# Mutating a minibinder against UPF0102 protein Sbal223_3990

The target is UPF0102 protein Sbal223_3990 from Shewanella baltica.

Target sequence: MTLGQQAEAHAQRYLEQQGLTFVERNVRYPFGEIDLIMRHKSHWVFVEVKYRSATQYGGALQALSAAQITRIRKAANHYLQLNRLDVPCRFDVIAMEADQIHWLVDAF

Starting binder sequence: MTNEEIYEEVFRLNEKEAKVWDEIRSIINEIIELKFKGESKKIVKKIEELEKKRKKLRGIAKGYKRKQKELLKKLR

This is the structural model for those sequences.
């Protein structure tokens, strides 16, 4: 399991503890991808997981890029269309470092 | 408005939207870095200021996207 897959699994467990329901992970299309899909009440929540890479001298947190935002939004729209979902949705960011998790609700 | 004019305006709006999303991206990265630094009053206040700016910019970006969708409905 890659470091990214481990971070996604940890983010999923954290969000489940916060009352969200798991739907799917690692949805990939040629034009975009979604790390984690959750539900909260009526909302479909598309989650981007950022984590600090482990290094001997400390890691840098993965920076969110403009390309990632575009790809995530495209992927989410396609996902909703394919599943015939006409529902409210939002985009959250989970940032992870060591034992710290920060959840930015409705980030973008 | 001709179809060509519609596509030109949609392209212009798309470029504006992209710049706003890049600004939002930068703000998100800054908020995350600040959150990992701690919870001093100075840090908390800065995050609050950035969150207000992010929310405002998000509305602007959505506005540009809405205008693009409206223009595309006029195509023949």
């Amino acid at each position: 399991m890659t470091l990214g897959q481990q971070a996604e699994a940890h983010a999923q467990r954290y969000l489940e503890q916060q009352g969200l329901t798991f739907v799917e992970r690692n949805v990939r299309y040629p034009f975009g991808e979604i790390d984690l899909i959750m539900r909260h009440k009526s909302h479909w929540v598309f989650v981007e997981v950022k984590y600090r890479s482990a290094t001997q001298y400390g890691g840098a947190l993965q920076a969110l890029s403009a390309a990632q935002i575009t790809r995530i939004r495209k992927a989410a729209n396609h996902y909703l269309q394919l599943n015939r979902l006409d529902v409210p949705c939002r985009f959250d960011v989970i940032a992870m470092e060591a034992d710290q998790i920060h959840w930015l609700v409705d980030a973008f | 408005m001709t179809n060509e004019e519609i596509y030109e305006e949609v392209f212009r709006l798309n470029e504006k939207e992209a710049k706003v999303w890049d600004e939002i991206r930068s703000i998100i990265n800054e908020i995350i870095e600040l959150k990992f630094k701690g919870e001093s009053k100075k840090i908390v206040k800065k995050i609050e200021e950035l969150e207000k700016k992010r929310k405002k910019l998000r509305g602007i970006a959505k506005g540009y996207k809405r205008k693009q969708k409206e223009l595309l409905k006029k195509l023949r």

All structures and binding outcomes here are predictions from a modeled interface, not measurements.

1. E33F leaves predicted binding unchanged. The binder's E33, on helix 1, only grazes target L61, and phenylalanine finds no lasting contact. The starting design remains the template, the best design so far and the basis for the next mutant.

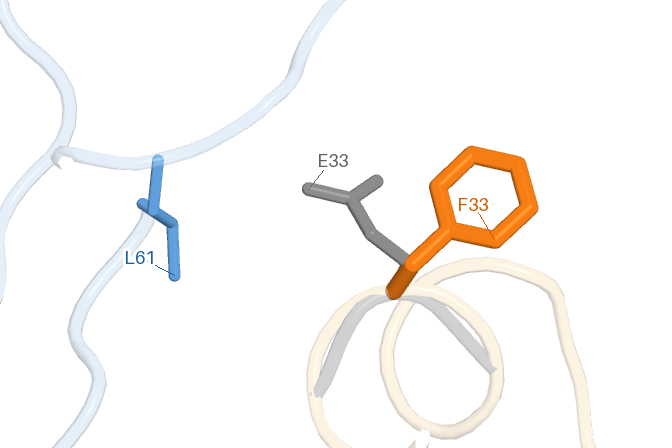
E33F beside target L61, with the old side chain in gray, the new one in orange and the target in blue. Dashes in these pictures mark polar contacts in a single prediction; a bond that most other predictions lack is treated as absent in the text.

2. I28L+F36A ranks lower. On the template's helix 1, I28 rests against target L64, A107 and F108, while F36 covers target L61, A95, M96, E97, Q100 and H102. The mutant cannot be placed reliably, so lost packing is only a plausible explanation.

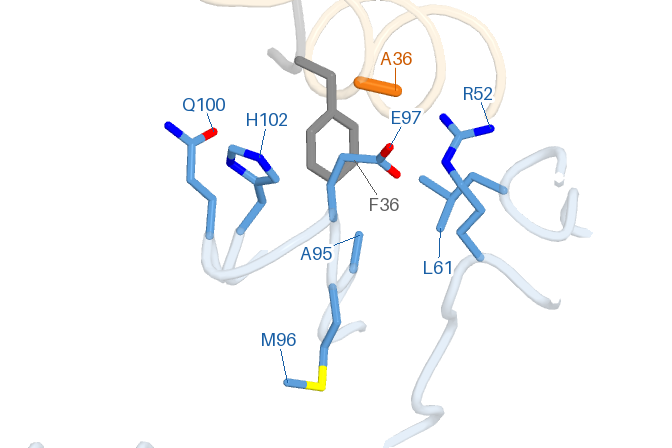
F36A among target R52, L61, A95, M96, E97, Q100 and H102.

3. R25Q+I28W is expected to be a much weaker binder. The template's R25, also on helix 1, lies along target L64, S65, A66 and I69. Tryptophan may be too bulky for the space I28 fills, but the binding geometry is uncertain and neither mutation is tested alone.

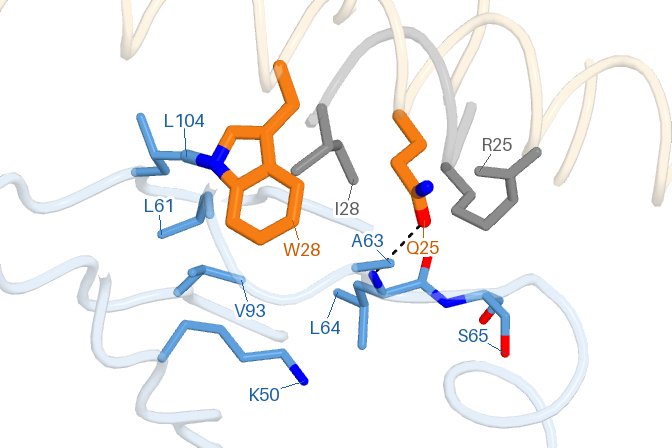
R25Q+I28W with target K50, L61, A63, L64, S65, V93 and L104.

4. R25Y+R58Y is predicted to weaken binding. Tyrosine cannot keep the salt bridge from binder R58, on helix 2, to target D106, and a rigid ring may fit poorly at position 25. With no dependable model of this complex, the cause stays open.

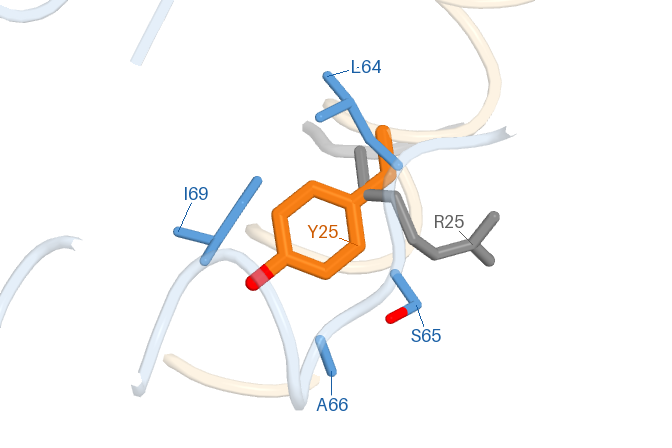
R25Y beside target L64, S65, A66 and I69.

5. F36L+R54K ranks far lower. The template's R54 reaches from helix 2 to hydrogen-bond with the backbone of target D106 and A107. Lysine lacks arginine's branched set of donors, and leucine lacks the flat face of F36, but the mutant's placement is too uncertain to show which matters.

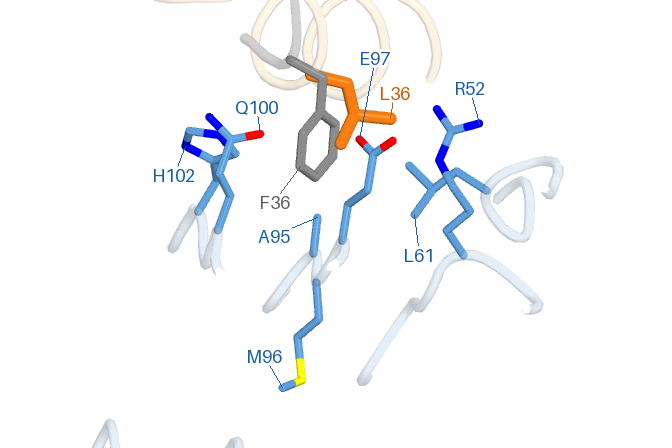
F36L, laid onto the template's pose, with target R52, L61, A95, M96, E97, Q100 and H102.

6. R25S is predicted to strengthen binding greatly. Serine keeps only target S65 from arginine's contacts, while binder R58 gains a hydrogen bond to the backbone of target D106. A small side chain here may let the binder settle more comfortably against the target. This mutant becomes the template.

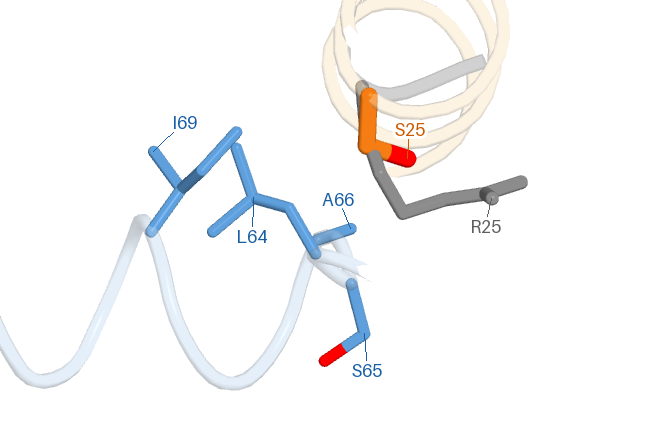
R25S beside target L64, S65, A66 and I69.

7. I28Y+I31N sharply reduces predicted binding. In the template, I28 fills a hydrophobic patch at target L64, A107 and F108, and nearby I31 brushes target L104. The mutant has no trustworthy pose, though added bulk and polarity would plausibly suit this greasy surface badly.

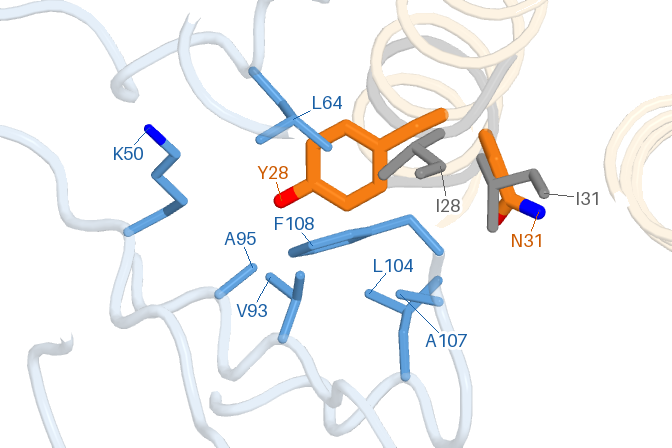
I28Y+I31N with target K50, L64, V93, A95, L104, A107 and F108.

8. W21E is expected to be a weaker binder. On helix 1, W21 lies against target I69, R73 and F108. Glutamate trades that packing for a salt bridge with R73, which apparently does not make up for the broad ring.

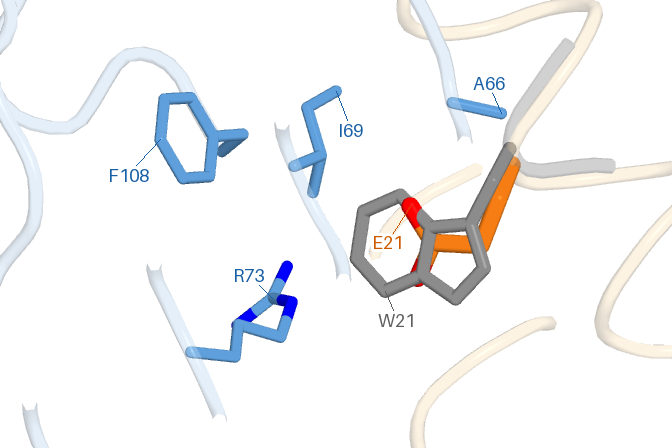
W21E with target A66, I69, R73 and F108.

9. I32Y+K35R ranks far below the template. On helix 1, Y32 keeps isoleucine's contacts with target L61, A95 and L104, adds V93 and H102, and hydrogen-bonds to the V93 backbone. Binder R35 keeps target H102 but loses L104. The mostly richer contacts do not explain the result, though tyrosine may crowd the site.

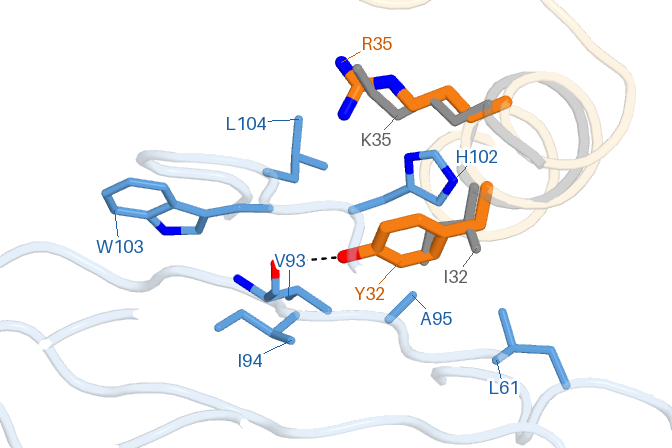
I32Y+K35R with target L61, V93, I94, A95, H102, W103 and L104.

10. A18V+K65E improves predicted binding. Neither original residue has a steady contact with the target. Now E65, on helix 2, forms a salt bridge with target R73, V18 on helix 1 skims target A66, and binder S25 gains target L64. Reversing a positive charge near R73 seems the likelier cause, although no mutant isolates it. Both mutations join the template.

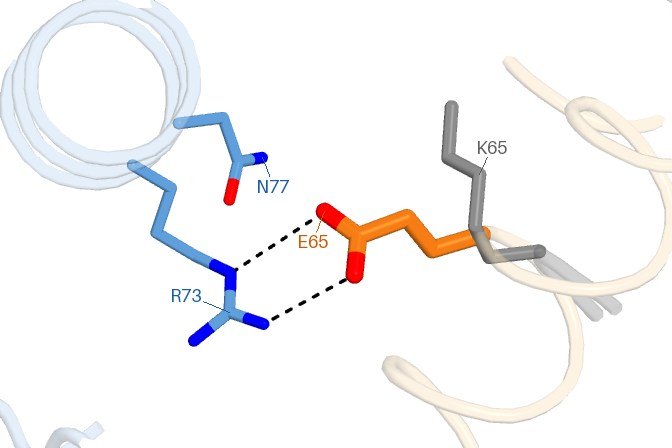
K65E with target R73 and N77.

11. E33D makes no appreciable difference to predicted binding. Neither acidic side chain engages the target, consistent with this position's earlier tolerance of phenylalanine. The template keeps E33.

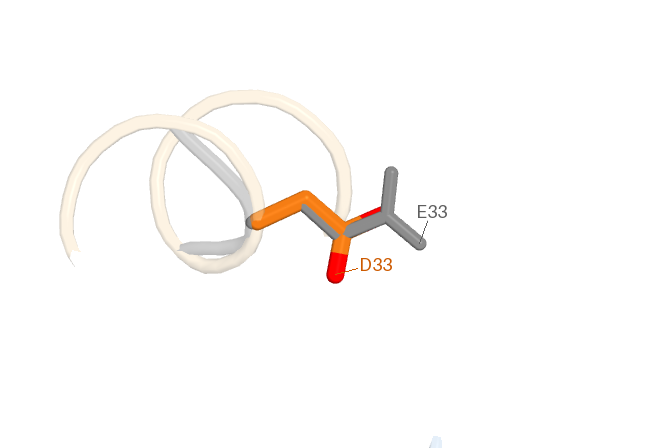
E33D, with no target residue close enough to draw.

12. S25L+R58L is predicted to weaken binding severely. Binder L25 extends beyond target L64 and S65 to A66 and I69, as arginine once did. Binder L58 keeps target F108 but gives up the bonds to D106, which pairs with binder K62 instead. The binder's W21, I28 and N29 all lose some packing, suggesting a shifted helix 1, but either mutation could be responsible.

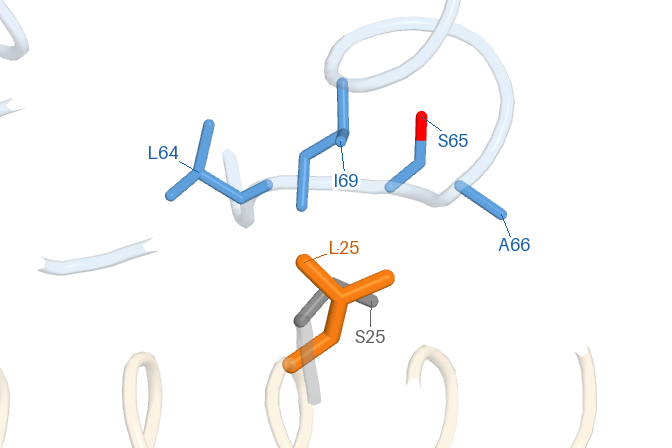
S25L beside target L64, S65, A66 and I69.

13. S26K ranks level with the template. Although it sits next to binder S25, position 26 makes no lasting target contact as serine or lysine. The template stays as it is.

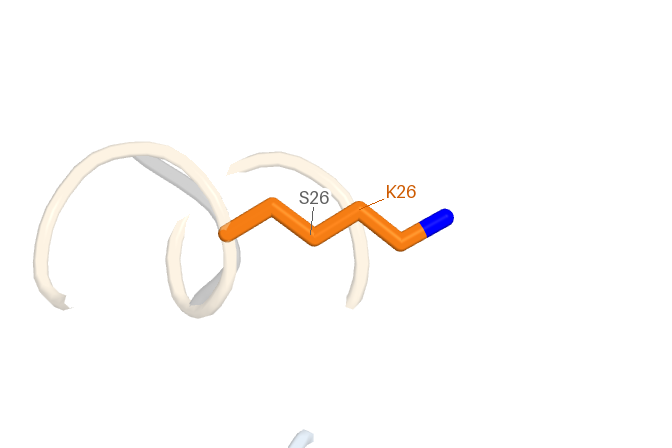
S26K, with no target residue within drawing range.

14. W21K is expected to be a much weaker binder. Lysine still touches target A66 and I69 and adds a hydrogen bond to T70, but loses tryptophan's packing against R73 and F108. As with glutamate, a polar contact seems a poor substitute for the ring, and a positive charge near target R73 may add to the cost.

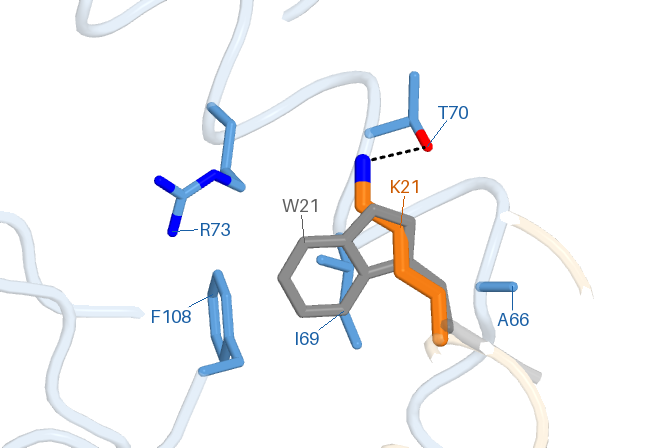
W21K with target A66, I69, T70, R73 and F108.

15. With F36S, predicted binding is essentially unchanged. Phenylalanine spans target A95, M96, E97, Q100 and H102, whereas serine only just reaches Q100 and H102. The ring apparently contributes less than its footprint suggests, which cautions against blaming position 36 for mutants 2 and 5. The template retains F36.

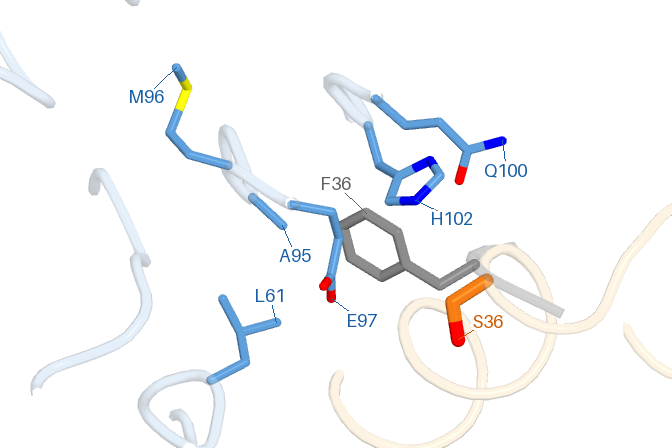
F36S with target L61, A95, M96, E97, Q100 and H102.

16. R54N ranks about the same as the template. Asparagine preserves the hydrogen bond to the backbone of target A107 but loses the one to D106, and small packing gains and losses appear along helix 1. A shorter donor therefore seems sufficient, though the mutation is not carried forward.

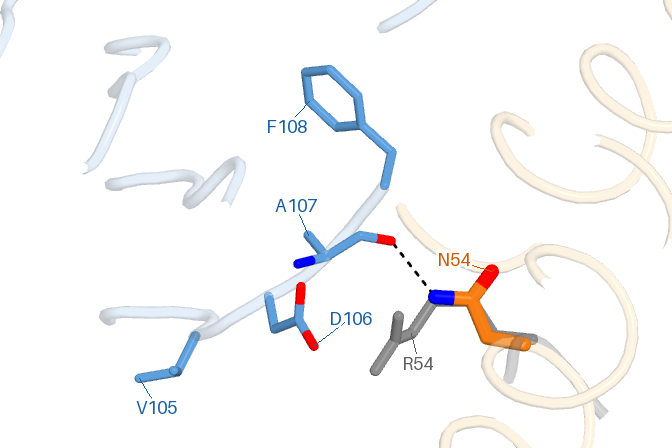
R54N with target V105, D106, A107 and F108.

17. S26K+R58L is predicted to strengthen binding. Binder K26 stays clear of the target, L58 keeps target F108 while losing arginine's salt bridge and hydrogen bond to D106, and binder F36 regains target L61. Since S26K alone is neutral, R58L is the likely source of the gain, perhaps because leucine suits the nonpolar F108 ring. That in turn points to S25L as the problem in mutant 12. Both S26K and R58L are kept.

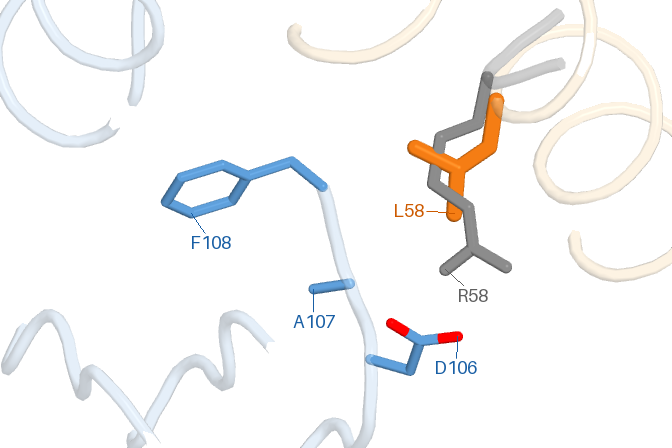
R58L with target D106, A107 and F108.

The best design overall is mutant 17, which carries A18V+R25S+S26K+R58L+K65E. It ranks far higher than the start, and its interface is modeled with confidence.

Final sequence: MTNEEIYEEVFRLNEKEVKVWDEISKIINEIIELKFKGESKKIVKKIEELEKKRKKLLGIAKGYERKQKELLKKLR

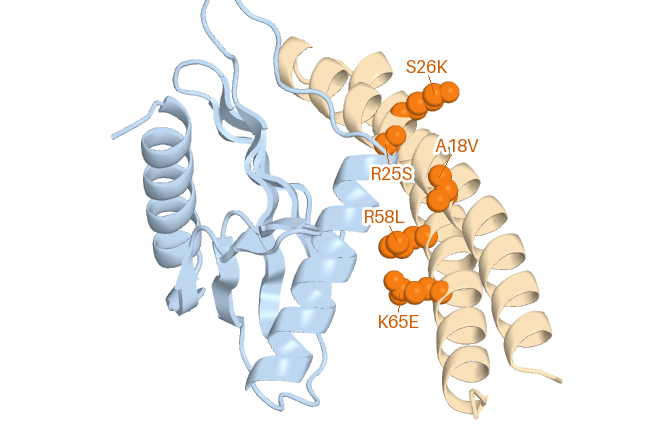
The final complex, with the target in pale blue, the binder in pale orange and the side chains that differ from the start as orange spheres.

For this target, the predictions favor a hydrophobic stripe along the binder's helix 1. W21 supplies a broad ring against target I69, R73 and F108, while I28 and I32 fit the surface around target L61, L64, A95, L104 and A107. Position 25 does best with a small serine beside target L64 and S65, and binder N29, never varied, hydrogen-bonds to the L64 backbone.

On helix 2, the favored pattern is arginine or asparagine at 54 to bond with the backbone of target A107, leucine at 58 against target F108, and probably glutamate at 65 opposite target R73. Binder positions 26 and 33 tolerate the changes tried, and 36 accepts serine despite its extensive packing. The predictions argue against charged replacements for W21 and, less directly because those mutations come in pairs, against large side chains at 25 and aromatic rings at 28 or 32.